# Side-chain changes in a minibinder against a DUF6879 protein

The starting design is an 82-residue minibinder modelled against a DUF6879 domain-containing protein from Actinomycetes, whose sequence here may represent a single domain.

Target sequence: MKPKAPSFDELLDSARYSAVHLEMRDTYAVREEEDDVAMWHAGKWTHDHAREALADWFSLVSRTVKRGVTIRRARLVSEPVSEYVRFEHFTTPLNIEAGEDVRWLPRRLALGIPLPAADFWLIDARLVRFNLFSGDGDAVEPELSDDPTIASLCASAFEAVWQKAIVHEDYQF

Starting design: RKYEEFDEEDLEILYNIILATVLAFRDNGGDKELYLSEEEEPDFESEDEFLEFLVKRTLDEDGIDFEDNEEVQELYEKIMNR

The binder's first helix runs from the target loop bearing R16 and Y17, past target A125, to the target helix spanning S152 to K164. A binder loop reaches target I113 and P114, while the second helix meets target strand residues S18, T70 and R72. All structures and mutational effects described here are computational predictions, not measurements.

Mutations always refer to the binder, and each candidate is made from, and compared with, the best design so far.

## 1. Y35→V

Binder loop residue Y35 hydrogen-bonds to target S156 and rests against S156 and A160. With valine, the modelled interface deteriorates. V35 touches target Q163 instead, and the first helix loses hydrogen bonds to target S152 and S156. Valine probably lacks the reach, as well as the hydroxyl, to hold this region together.

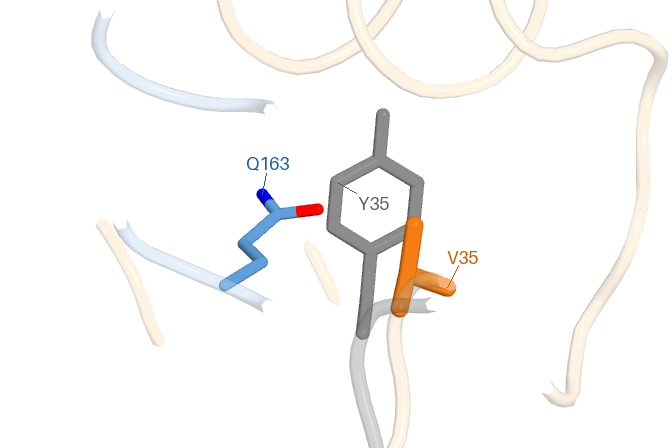
Y35→V beside target Q163, with the old binder laid onto the new pose; in close-ups the old side chain is gray, the new one orange and target residues blue. In every panel, a dashed line is a polar contact in that particular model; some don't hold up in repeat predictions, and the text doesn't count them.

## 2. L34→W

In the same loop, L34 sits against target I113, P114 and A160. Tryptophan is computed to be unfavorable. It exchanges these partners for target G112, suggesting that the large ring cannot settle where leucine fits.

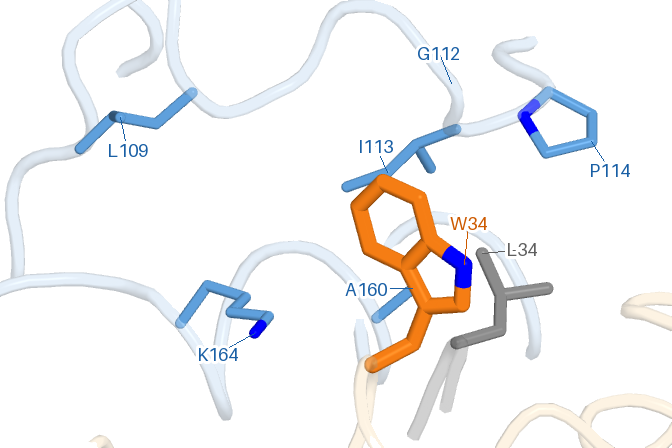
L34→W with target G112, I113, P114 and A160.

## 3. A20→Y

A20, in the first helix, only grazes target A125, S152 and A155. Tyrosine leaves the modelled interface essentially unchanged. Its ring lies against target A125, P148, A151 and S152, but binder A24 loses a backbone hydrogen bond to S152, so gains and losses may cancel.

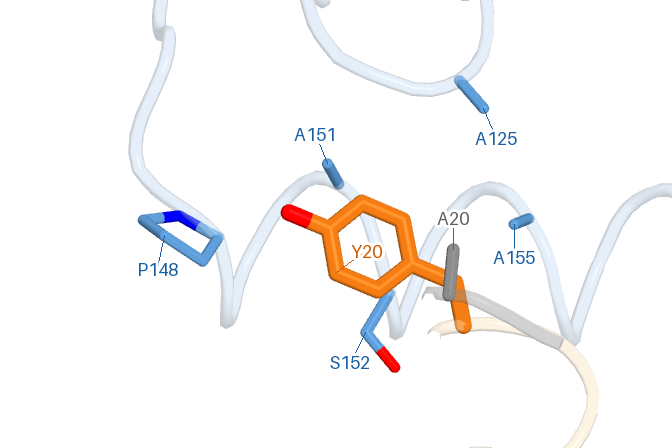
A20→Y with target A125, P148, A151 and S152.

## 4. E61→T

E61, in the second helix, forms a salt bridge with target R72 and hydrogen bonds with T70 and Q163, but lies near the like-charged target E159. Threonine makes no appreciable difference. It keeps the backbone bond to T70 and contact with R72, and relief from repulsion may offset the lost salt bridge.

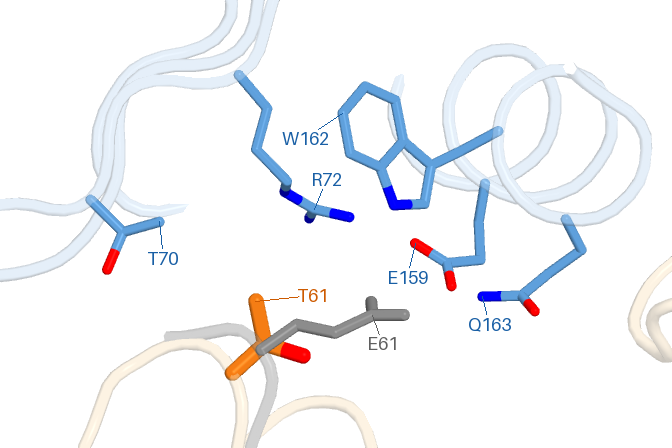
E61→T with target T70, R72, E159 and Q163.

## 5. E12→I

E12, in the first helix, has no consistent partner on the target. The modelled interface nevertheless deteriorates sharply with isoleucine, and the binder can no longer be placed reliably. Contacts do not explain this, although a hydrophobic, β-branched residue may suit an exposed helical position poorly.

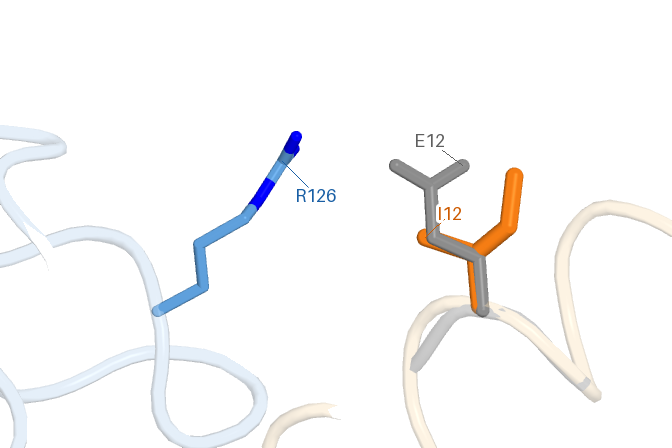
E12→I near target R126, with the variant laid onto the earlier design's pose.

## 6. I17→Y

Binder I17 leans on target A125 from the first helix. The change to tyrosine is computed to be unfavorable. The ring adds contact with target S18, but binder E61 loses its backbone bond to target T70, and Y35 its packing on target S156. The extra bulk may disturb the neighboring fit.

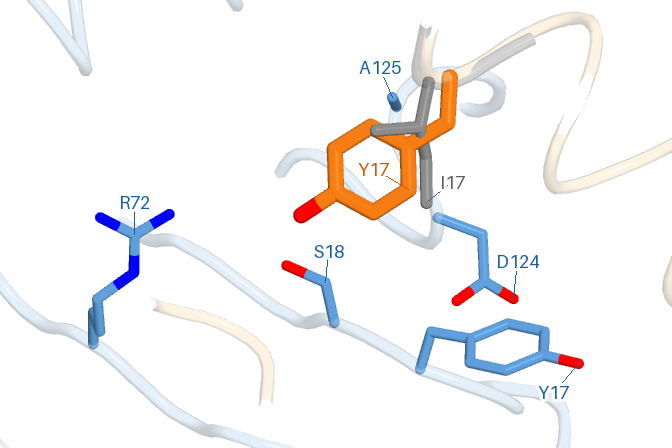
I17→Y with target Y17, S18 and A125.

## 7. E61→R

This mutation reverses the charge of binder E61, which pairs with target R72 and sits close to E159. The modelled interface improves greatly, and the candidate becomes the best design so far.

The binder shifts: its E9 and E12 gain salt bridges with target R126, while its A24 leaves target S152 and S156. R61 itself lies near the like-charged target R72, so its own contacts do not explain the gain. Since threonine had little effect, removing the acid seems insufficient, and arginine probably acts by favoring the new pose.

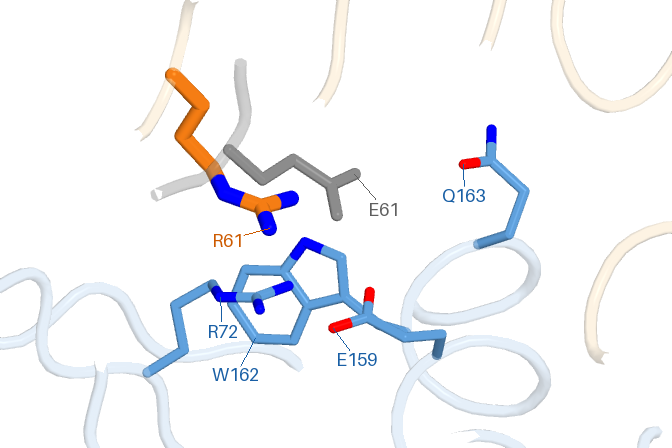
E61→R with target R72, E159 and Q163.

## 8. D27→I

In the shifted pose, D27 of the first helix touches target P114. Isoleucine is computed to be favorable and is carried forward alongside R61. It nestles among target I113, P114, S156 and A160, a largely nonpolar patch that plausibly suits a hydrocarbon better than a carboxylate.

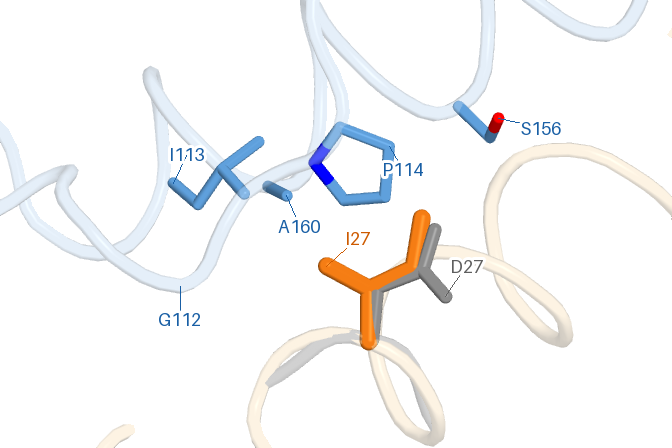
D27→I with target I113, P114, S156 and A160.

## 9. A20→E

Binder A20 now rests on target A155. Glutamate causes a marked deterioration of the modelled interface. It hydrogen-bonds to target S152 and touches A125, but binder I27 loses contact with target P114. Because tyrosine was tolerated, albeit in the earlier pose, partial burial of a charge is a likelier cause than size alone.

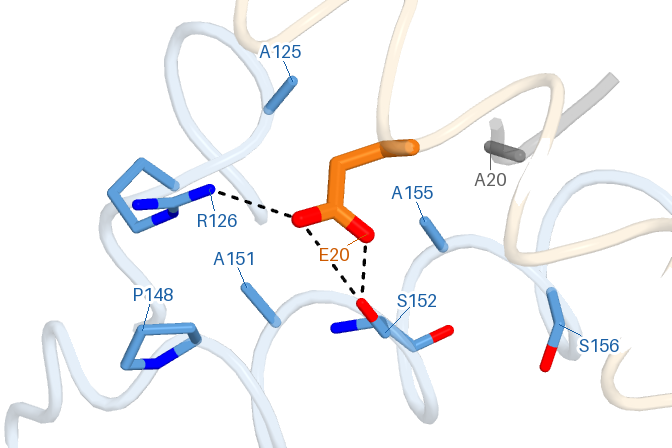
A20→E with target A125, S152 and A155.

## 10. L23→R

L23, in the first helix, lies against target S156. With arginine, the modelled interface holds roughly steady, and L23 is retained. R23 preserves that contact and hydrogen-bonds to target S152, a gain perhaps balanced by the loss of the salt bridge between binder E12 and target R126.

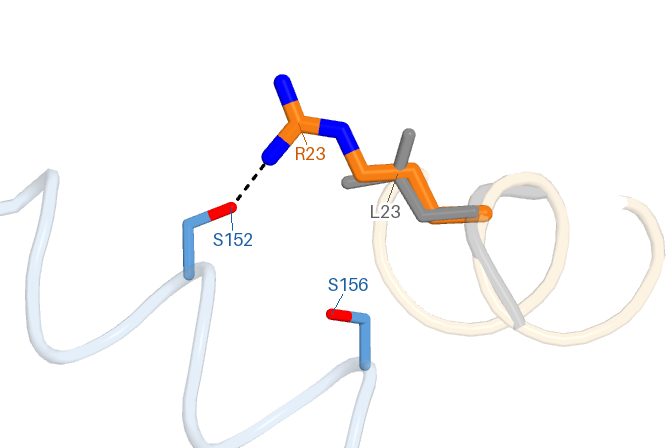
L23→R with target S152 and S156.

## 11. I27→Q

Binder I27 occupies the patch formed by target I113, P114, S156 and A160. Glutamine is computed to be unfavorable. A hydrogen bond to S156 replaces the packing, and this result, together with that for aspartate, suggests that the site rewards nonpolar contact rather than mere neutrality.

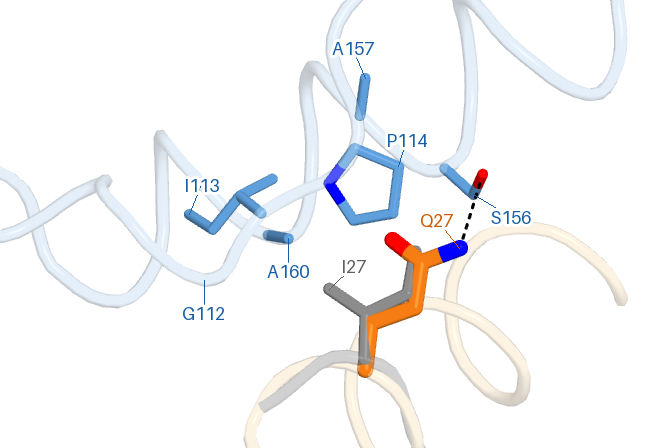
I27→Q with target I113, P114, S156 and A160.

## 12. I17→E

Binder I17 now only brushes target Y17 and A125. The modelled interface improves with glutamate, which joins R61 and I27 in the best design so far. E17 itself makes little contact, but binder R61 settles against target T70 and R72 and forms a salt bridge with E159. The benefit appears indirect, perhaps reflecting a better charge balance near the target's arginines.

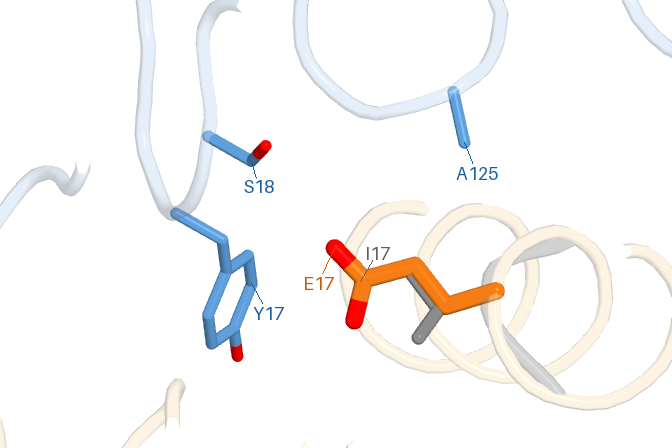
I17→E with target Y17, S18 and A125.

## 13. E17→R

Binder E17 is in light contact with target Y17, S18 and A125. Arginine is computed to be strongly unfavorable, and no dependable pose emerges. Repulsion from target arginines may contribute, as may size, since the bulky tyrosine also fared poorly here.

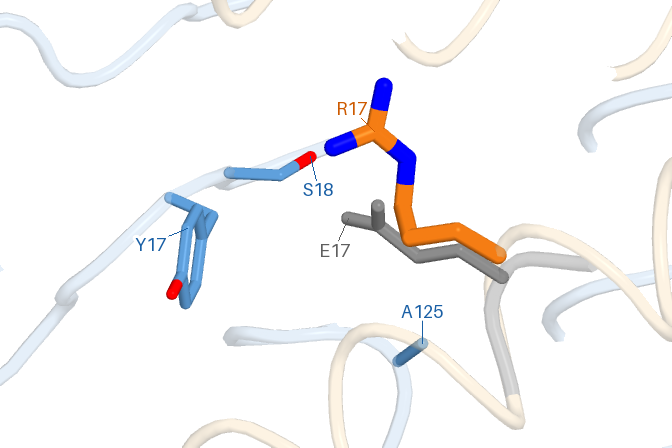
E17→R near target Y17, S18 and A125, with the variant laid onto the earlier design's pose.

## 14. E12→R

Binder E12 forms a salt bridge with target R126. Reversing its charge has little effect on the modelled interface, and E12 stays. R12 lies against R126, while binder E9 loses its salt bridge to target R16. Given the earlier isoleucine result, this position may need a polar, helix-compatible residue more than a particular charge.

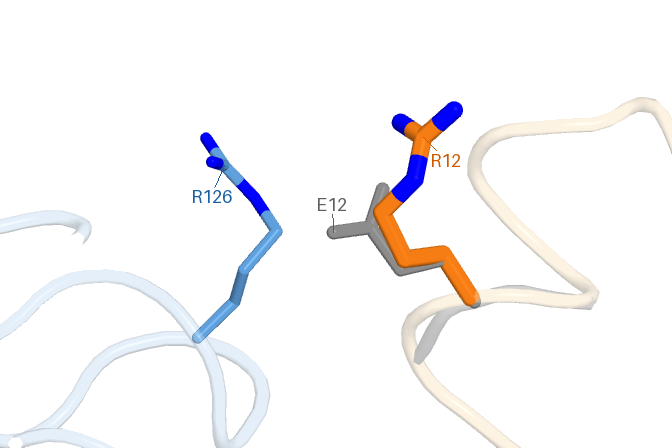
E12→R with target R126.

## 15. A24→E

A24, in the first helix, sits against target E159 and A160. On mutation to glutamate, the modelled interface deteriorates severely and the binder's placement becomes uncertain. The longer side chain probably crowds the closely apposed helices while bringing a negative charge up to E159.

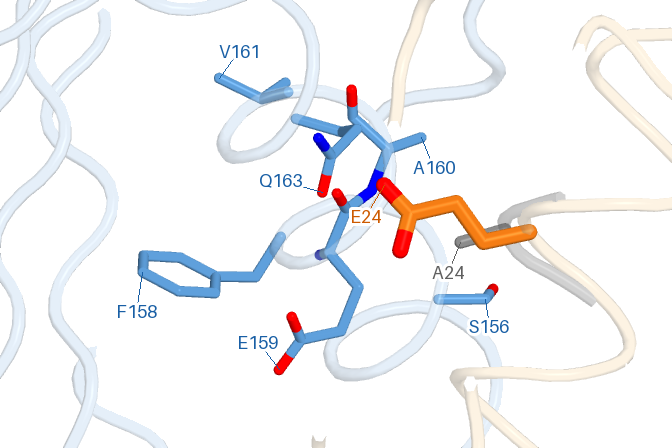
A24→E near target E159 and A160, with the variant laid onto the earlier design's pose.

## 16. L54→M

L54, in the second helix, makes no sustained contact with the target. Methionine is computed to be unfavorable. It scarcely reaches target Q163, while binder I27 loses contact with target S156, and L34 its backbone bond to Q163. Altered packing within the binder may be responsible.

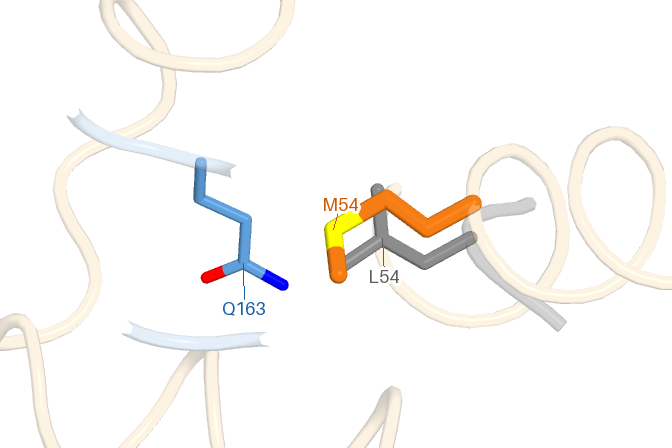
L54→M with target Q163.

## 17. I13→E

I13, in the first helix, is set against target R16, Y17 and D124. With glutamate, the modelled interface deteriorates sharply, leaving no well-defined pose. The mutation probably sacrifices nonpolar packing and places an acid beside D124, costs that the nearby R16 does not appear to offset.

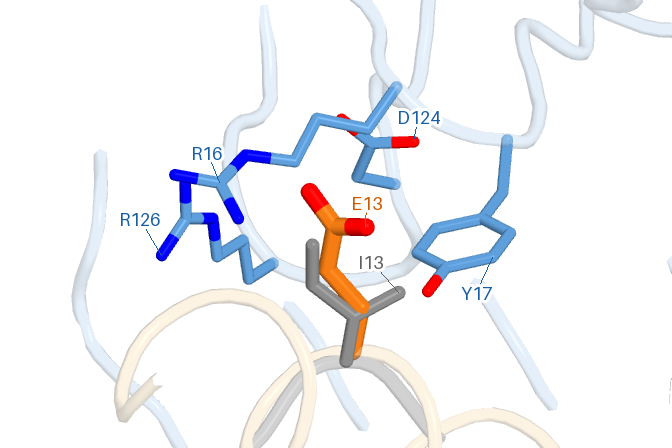
I13→E near target R16, Y17 and D124, with the variant laid onto the earlier design's pose.

## What the target favors

The best design overall carries I17→E + D27→I + E61→R. Its interface is predicted with confidence and is computed to be far more favorable than that of the starting design.

Final design: RKYEEFDEEDLEILYNEILATVLAFRINGGDKELYLSEEEEPDFESEDEFLEFLVKRTLDRDGIDFEDNEEVQELYEKIMNR

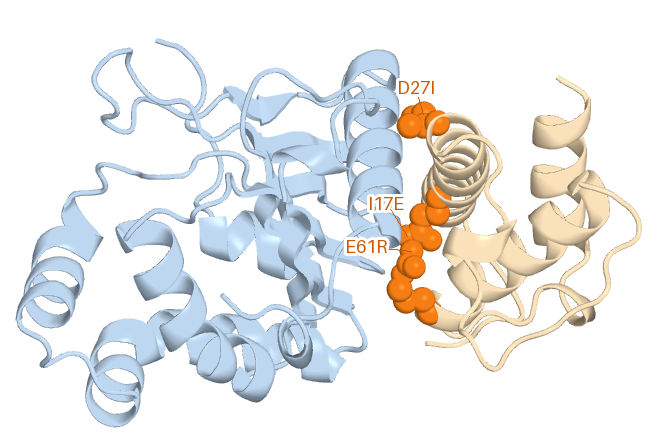
The whole final complex, with the target pale blue, the binder pale orange and the side chains that differ from the start as orange spheres.

The binder's first helix carries most of the modelled interface. At one end, acidic D7, E9, D10 and E12 pair with target R16 and R126, while nonpolar I13 and L14 cover target Y17. Further along, A20 and A24 fit closely against the target helix, and I27 fills the patch around target I113, P114 and A160. Binder L34 and Y35 meet target Q163, and R61 reaches target E159.

The predictions favor hydrophobic side chains at binder positions 13 and 27, alanine at 24, glutamate at 17, arginine at 61 and a polar residue of either charge at 12. Position 23 accepts leucine or arginine. They disfavor acids at 13, 20 and 24, arginine at 17, a polar side chain at 27 and methionine in place of L54. In the starting pose, they also disfavor isoleucine at 12, tyrosine at 17, tryptophan at 34 and valine at 35. Across these candidates, a new hydrogen bond or a bulkier side chain brings no predicted benefit when it comes at the expense of existing packing.